# Designing a nanobody against a bacterial DUF4440 protein

A phenylalanine on a loop of the target, a bacterial DUF4440 domain-containing protein, sits cradled by the side chains of a nanobody. Every structure and outcome here is a computed view of that interface, not a laboratory measurement.

Target: MLNVLTISEMTATRAAIIGLRTNNDFIAGSKAVLIQSLKEKMANGIAHFLFIKKSGEVREAWGTLNKSLVAKYINGRGVSREVFFTTAYFDVEKGAWRSFRWESIISIL

Starting nanobody: QVQLQESGGGLVQAGGSLRLSCAASERARNALAMGWFRQGPGKEREFAAAIDWVFDKLYYADSVKGRFTISRDNDKNTVYLQMNSLKPDDTAVYYCAAVQVGPSPDGDEDDGIDYWGQGTQVTVSS

Modelled complex:
């Protein structure tokens, strides 16, 4: 029997929005799970990942949501961006808070 | 060309009320969510309130919950922010923001917002 990953309510919400934006339910589910995994990695440290900008350019990012790492940069805005169907992260390369649209996630590296 | 037009800002005494409006232009009418951010003097822009058209949910920052109410008109091209019990700390430029279904005409900004308004000043005197 296959093990079933626990899907958070937020992950289901992300899948719904990604599906609406991409018109592709298979991709929507996998991208939503990928974002859940990415946020877990970022809570525990720095994650390395790819997403696609509106311009079509692929962005390679090193991001974190770890409280110890981000406390130094005092911002507080990251979580509020989820209401606009984006996920915020502290970009350690740019030294600033950034976000990506949920459908734009490509992969964790 | 302006895609989101804010109005309703102004000067008001503490304890007073204001109602902000944000009208979406033709290109911004396919919004999935709209809402408000604010930027006080010397502060970073912060989330205030939003409404989404997918789940019909309302969202508020803790700092405004119970005092601010977001609503929309029936044709989904205008949102309002009713601000009651205003405090001097609510003094800020209030920006309307929207995200849409289709491709954004704006560039490759990393904030994930498709449209920003120009902002409207709210000043709360003590």
């Amino acid at each position: 029997m296959l093990n079933v990953l626990t899907i958070s309510e937020m992950t289901a919400t992300r899948a719904a929005i990604i599906g609406l934006r991409t018109n592709n339910d298979f991709i929507a589910g996998s991208k939503a799970v990928l974002i859940q995994s990415l946020k877990e990695k970022m809570a525990n440290g720095i994650a390395h990942f790819l997403f696609i900008k509106k311009s079509g350019e692929v962005r390679e990012a090193w991001g974190t949501l770890n409280k110890s790492l981000v406390a130094k940069y005092i911002n507080g805005r990251g979580v509020s961006r989820e209401v606009f169907f984006t996920t915020a992260y502290f970009d350690v390369e740019k030294g600033a808070w950034r976000s990506f649209r949920w459908e734009s996630i490509i992969s964790i590296l | 060309q302006v895609q989101l037009q804010e109005s309703g800002g102004g000067l008001v005494q503490a304890g007073g009320s204001l109602r902000l409006s944000c009208a979406a232009s033709e290109r911004a009418r396919n919004a999935l969510a709209m809402g408000w951010f604010r930027q006080g003097p010397g502060k970073e822009r912060e989330f205030a309130a939003a409404i989404d058209w997918v789940f019909d949910k309302l969202y508020y920052a803790d700092s405004v919950k119970g005092r601010f109410t977001i609503s929309r008109d029936n044709d989904k091209n205008t949102v309002y922010l009713q601000m009651n019990s205003l405090k001097p700390d609510d003094t800020a430029v209030y920006y309307c923001a929207a995200v849409q279904v289709g491709p954004s005409p704006d560039g490759d900004e990393d904030d994930g917002i498709d449209y920003w308004g120009q902002g409207t000043q709210v000043t709360v005197s003590s």

Numbering runs sequentially along each chain, not by an antibody scheme. The phenylalanine is target Phe84, surrounded by binder Phe37, Phe47, Ala50, Ala97, Val99 and Ile113. Beside it, the target offers a partly hydrophobic helix and a basic patch to the binder's variable loops, the CDRs. Each trial edits the reference, meaning the best design so far, and only improvements carry forward.

## The helix and the basic patch

Q: Binder Phe55 in CDR2 rests on target Thr13 and Ile17, while Asp110 in CDR3 forms salt bridges with target Lys53 and Arg98 and backbone hydrogen bonds with Ser99. Is the F55L+D110E variant a stronger binder or a weaker one?

A: A weaker one, by prediction, with no reliable placement on the target. Either the lost ring or the longer acid could be responsible.

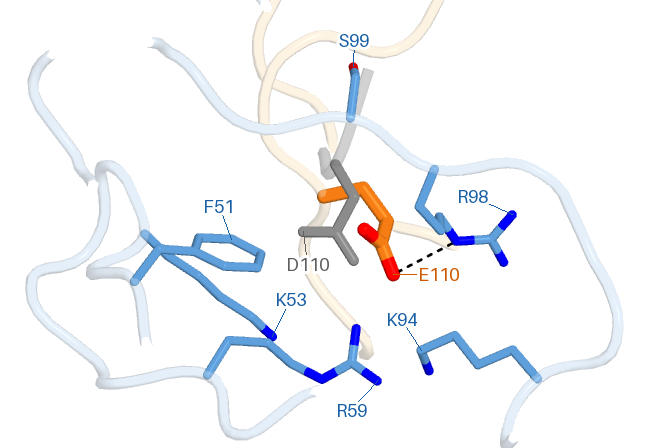
D110E near target Lys53, Arg98 and Ser99, with the old side chain gray, the new one orange and target residues blue. Here and below, any dashes link polar atoms that lie close in one sampled model; the text goes by what most predictions agree on, which may be fewer bonds.

Q: Binder Leu32 in CDR1 lies against target Arg21 and Phe85. Does L32S make the association less stable?

A: Yes, predicted stability falls. Serine's position is uncertain, but a small polar side chain probably cannot replace leucine's hydrophobic contact.

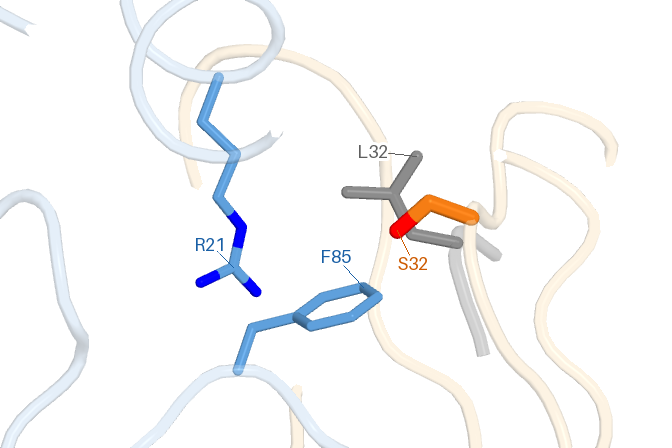
L32S beside target Arg21 and Phe85.

## CDR3 along the target's strands and helix

Q: Binder Pro103 makes no consistent contact with the target. How does P103A rate as a modification?

A: Beneficial, the prediction says, and it enters the reference. Ala103 now meets target Arg101, perhaps because removing proline's constraint lets this version of the loop settle closer. Binder Asp110 gives up a backbone hydrogen bond to target Ser99.

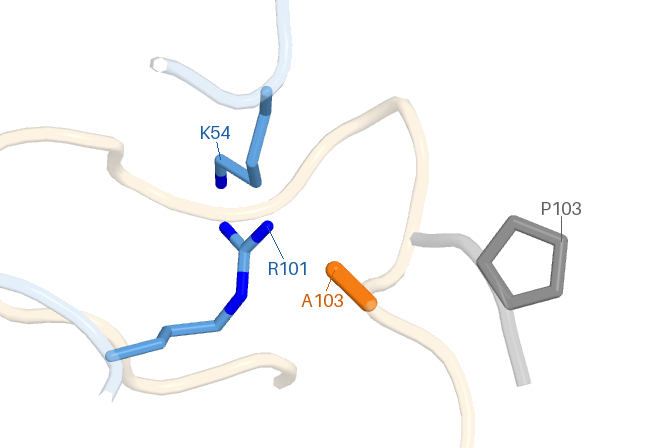
P103A with target Lys54 and Arg101.

Q: Binder Gly107 makes a backbone hydrogen bond to target Lys54, and binder Gly112 grazes target Thr86 and Arg101. After G107S+G112H, does the binder attach better?

A: No, it is predicted to attach less well, and its contacts are unclear. Glycine permits tight turns and close approaches, which either edit might disturb.

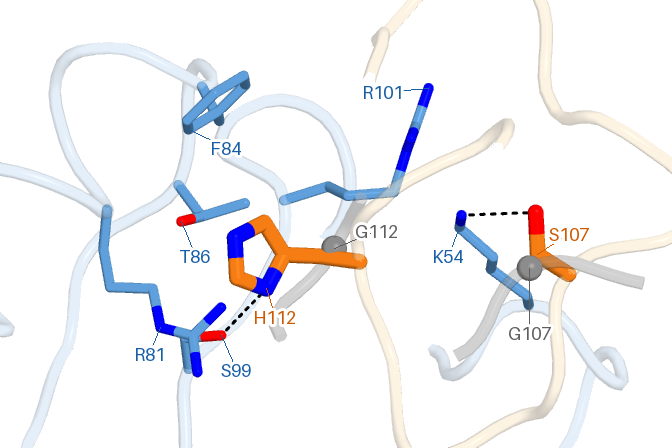
G107S+G112H near target Lys54, Thr86 and Arg101.

Q: Binder Ala97 touches target Phe84, while binder Asp111 skims target Arg81, Thr86 and Ser99. Does A97W+D111E hurt binding?

A: Yes, predicted binding suffers greatly, and no dependable complex emerges. Tryptophan may fill the space that target Phe84 needs, though the longer acid could also contribute.

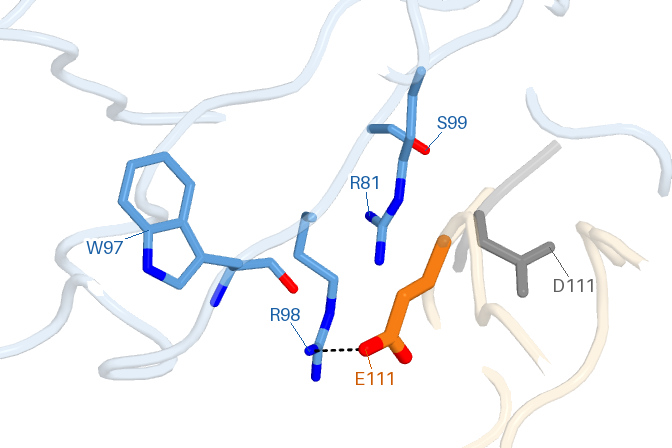
D111E near target Arg81, Arg98 and Ser99.

Q: Binder Gly112 lightly touches target Thr86 and Arg101. Is G112K alone a favourable change?

A: No, it is predicted to be highly unfavourable. The variant cannot be placed with confidence, but lysine plausibly crowds a tight spot and brings positive charge near target Arg101.

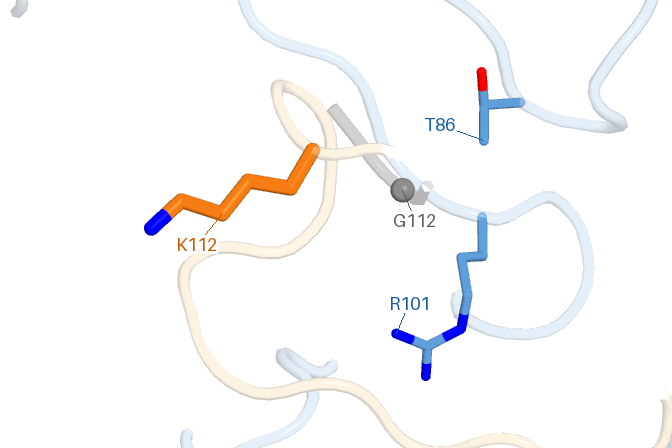
G112K laid onto the reference's pose, beside target Thr86 and Arg101.

Q: Binder Val101 leans on Arg21 in the target's helix. Does V101L give a stronger binder or a weaker one?

A: A stronger one, as modelled, and it becomes the reference. Leu101 contacts both Leu20 and Arg21 of the target and makes backbone hydrogen bonds to target Arg21 and Arg101. Its extra reach probably covers more hydrophobic surface and helps seat the loop.

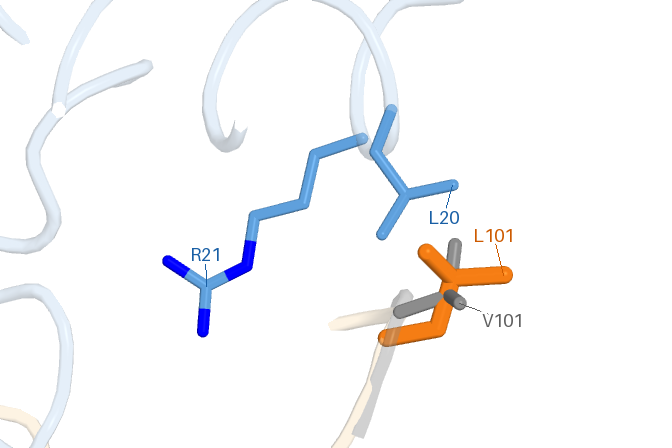
V101L against target Leu20 and Arg21.

## Around target Phe84 and Lys54

Q: Binder Ile113 in CDR3 presses against target Phe84 and makes a backbone hydrogen bond to Lys54. Does I113F make the association less stable?

A: Yes, far less stable in the prediction, with no clear binding arrangement. A rigid ring is probably too bulky for this side of the cradle.

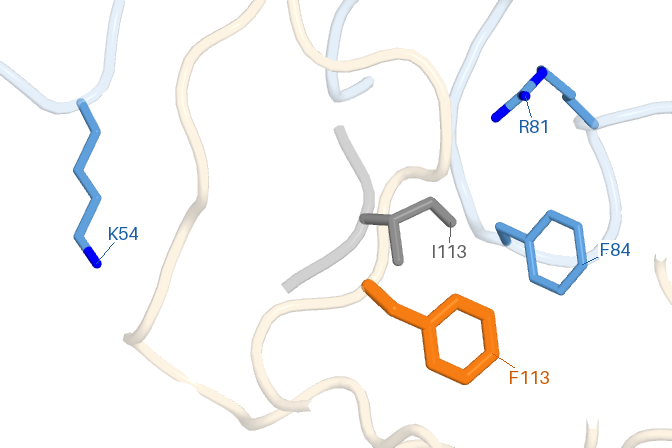
I113F with target Lys54, Arg81 and Phe84.

Q: Binder Gly35 in CDR1 just reaches target Phe84, and Tyr59 in CDR2 rests on target Val83. How does G35S+Y59W rate?

A: Very harmful, according to the prediction. The new contacts are uncertain. Both edits add bulk beside the same target loop, so crowding by either is plausible.

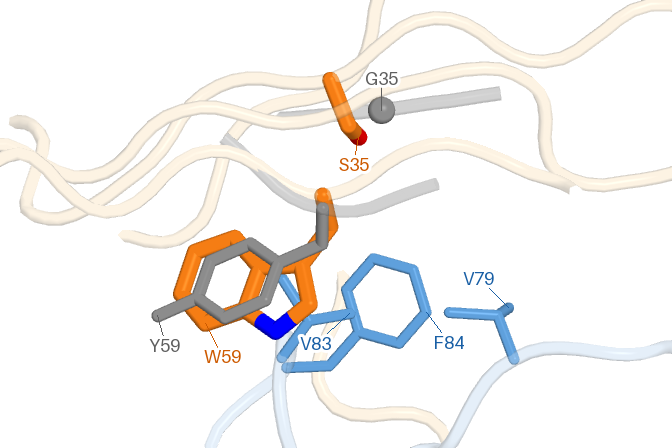
G35S+Y59W around target Val83 and Phe84.

Q: In CDR3, binder Ser104 brushes target Lys54, and Gly112 now makes a backbone hydrogen bond to target Ser99. Does S104G+G112N make the binder attach better?

A: No, it is expected to attach far less well, and no trustworthy pose results. Asparagine may not fit where glycine did, or the new glycine may loosen the loop.

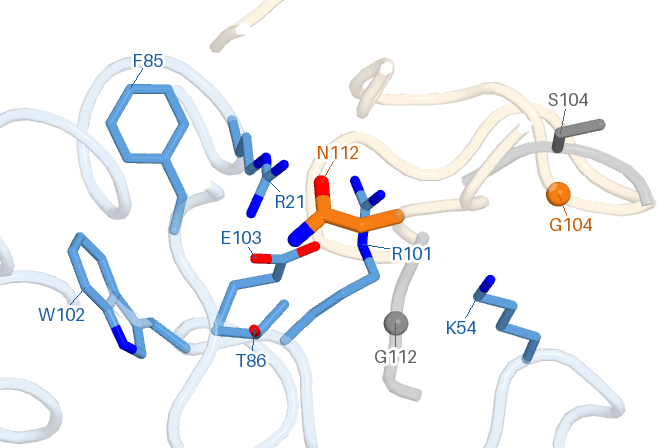
S104G+G112N laid onto the reference's pose, near target Lys54, Thr86 and Arg101.

Q: Binder Ile113 contacts target Phe84 and Lys54, while its CDR3 neighbour Asp114 forms salt bridges with target Lys54 and Arg101. Does I113L+D114A hurt binding?

A: Yes, computed binding drops sharply, leaving the pose in doubt. Alanine cannot form those salt bridges, and leucine branches differently from isoleucine. Their separate effects are unknown.

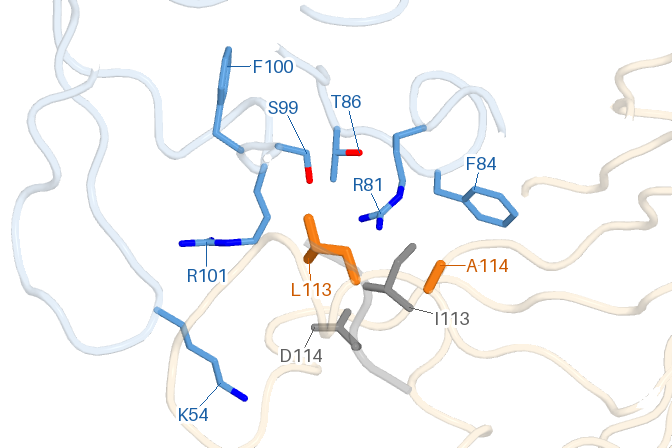
I113L+D114A with target Lys54, Phe84 and Arg101.

## The rim of the site, from Lys53 to the helix

Q: In CDR3, binder Gly102 grazes target Arg101, while Glu109 lies against target Lys53 and Lys54, forming a salt bridge with the former. Is G102T+E109D favourable?

A: Yes, it is predicted to be favourable, and both edits join the reference. Thr102 still only grazes target Arg101. Asp109 keeps the salt bridge and hydrogen-bonds to target Ser55 and the backbone of Lys54 and Ser55. The shorter acid may suit this loop, although neither edit is tested alone.

Elsewhere, binder Gly112 gains a backbone-to-backbone bond with target Ser99, while binder Ala33 loses contact with target Phe85 and Leu101 loses its bond to target Arg21.

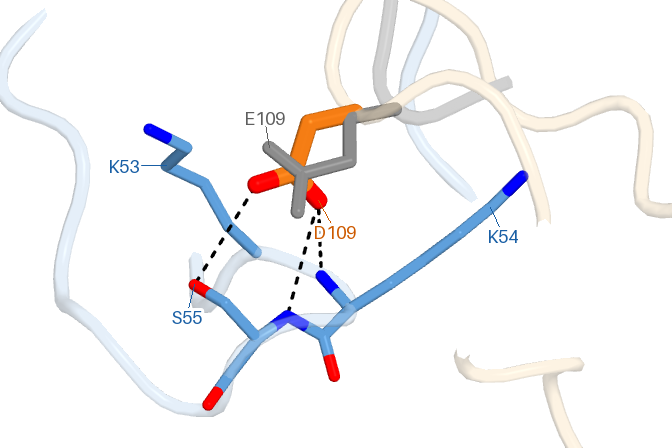
E109D beside target Lys53, Lys54 and Ser55.

Q: Binder Gly112 in CDR3 hydrogen-bonds through its backbone to target Ser99. Is the G112L variant a stronger binder or a weaker one?

A: A much weaker one, by prediction. Leucine contacts target Thr86, Ser99, Phe100 and Arg101, but the binder shifts. Its Phe37, Val54 and Gln100 lose contacts with target Arg81, Phe85 and Arg101, respectively. Making room for a side chain here apparently disrupts the wider interface.

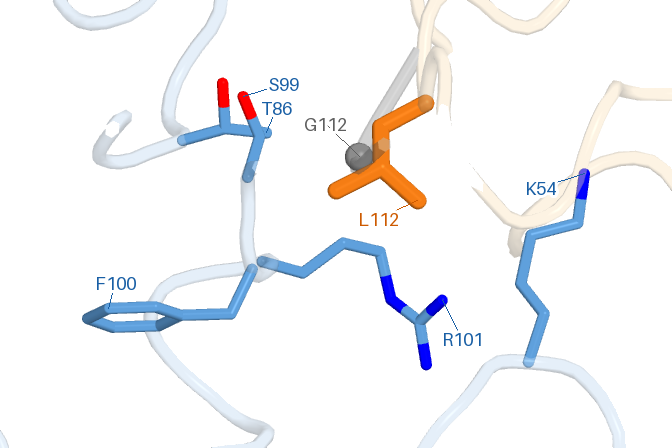
G112L among target Thr86, Ser99, Phe100 and Arg101.

Q: In CDR3, binder Gln100 makes backbone hydrogen bonds to target Arg21 and Arg101, and binder Ala103 rests on the latter. Does Q100G+A103P make the association less stable?

A: No, modelled stability rises, and this becomes the reference. Gly100 keeps the bonds, the restored Pro103 now reaches target Arg101, and binder Asp109 settles against target Ser55. These similar contacts do not readily explain the gain. Glycine's flexibility might help the loop accommodate proline.

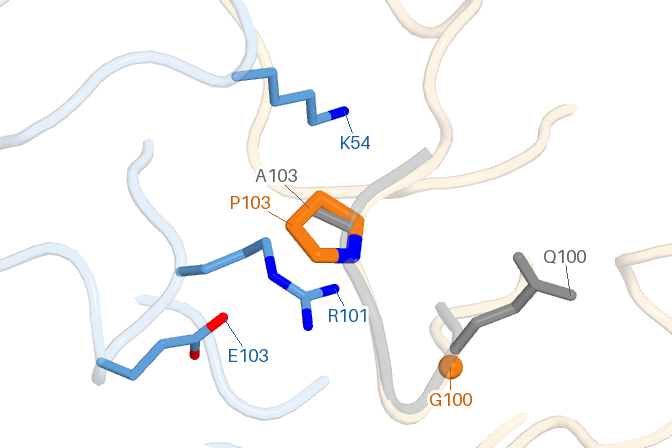
Q100G+A103P near target Lys54, Arg101 and Glu103.

Q: Binder Gly107 skims target Lys54, while its CDR3 neighbour Asp109 nestles against target Lys53 and Ser55, hydrogen-bonding to Lys54 and Ser55. How does G107S+D109R rate?

A: Harmful to predicted binding. Ser107 still skims the target, but Arg109 finds no lasting contact, and contacts along binder residues 110 to 113 rearrange. Repulsion between arginine and the target's lysines is a likely cause, though serine may share the blame.

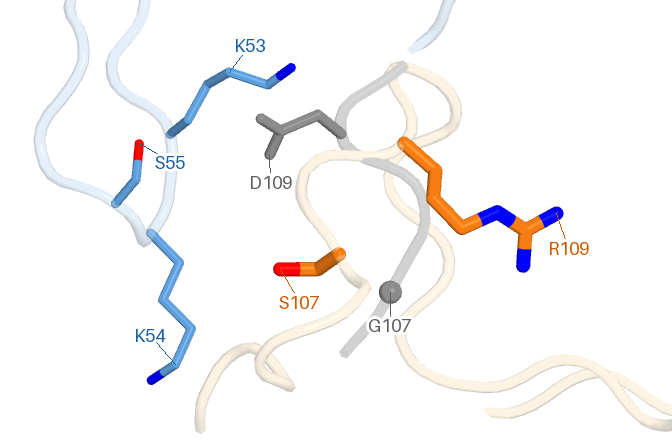
G107S+D109R beside target Lys53, Lys54 and Ser55.

Q: Binder Phe55 in CDR2 touches target Thr13, Ile17 and Phe85, and Asp109 in CDR3 engages target Lys53 to Ser55. After F55W+D109F, does the binder attach better?

A: No, it is predicted to attach far less well. Trp55 keeps target Thr13 and Ile17 but trades Phe85 for Ala16, while Phe109 has no steady partner. Other contacts shuffle, with binder Val54 replacing Leu32 against target Leu20. Losing aspartate's hydrogen bonds probably matters, but tryptophan's share is unknown.

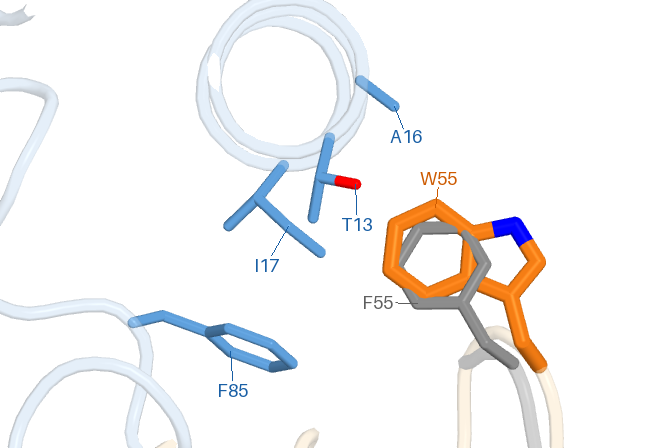
F55W with target Thr13, Ala16, Ile17 and Phe85.

## The whole interface

The best design carries Q100G+V101L+G102T+E109D, with position 103 back at proline. Its predicted binding is far better than the starting nanobody's, and its interface is modelled with moderate confidence.

Final nanobody: QVQLQESGGGLVQAGGSLRLSCAASERARNALAMGWFRQGPGKEREFAAAIDWVFDKLYYADSVKGRFTISRDNDKNTVYLQMNSLKPDDTAVYYCAAVGLTPSPDGDDDDGIDYWGQGTQVTVSS

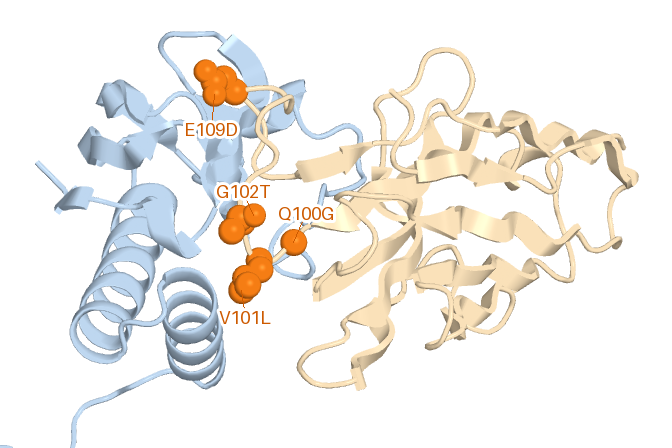
The final complex, with the target pale blue, the binder pale orange and side chains that differ from the start as orange spheres.

The predictions favour a snug hydrophobic cradle for target Val83 and Phe84, with aromatic residues at binder positions 37, 47 and 59, small ones at 35, 50 and 97, and branched Val99 and Ile113. Along the target's helix, they favour nonpolar binder Leu32, Val54, Phe55 and Leu101. Of these positions, only 32, 101 and 113 are tested individually.

Facing the basic patch, they favour an acidic CDR3, with Asp109 at target Lys53 to Ser55, and Asp110, Asp111 and Asp114 paired with target Arg98, Arg81 and Arg101, respectively. Backbone contacts also feature: glycine suffices at binder position 100 and is preferred to every replacement tried at 112.

The predictions argue against a side chain at 112, extra bulk around target Phe84 and a small polar residue at 32. Less directly, from paired edits, they also argue against removing the acids at 109 and 114.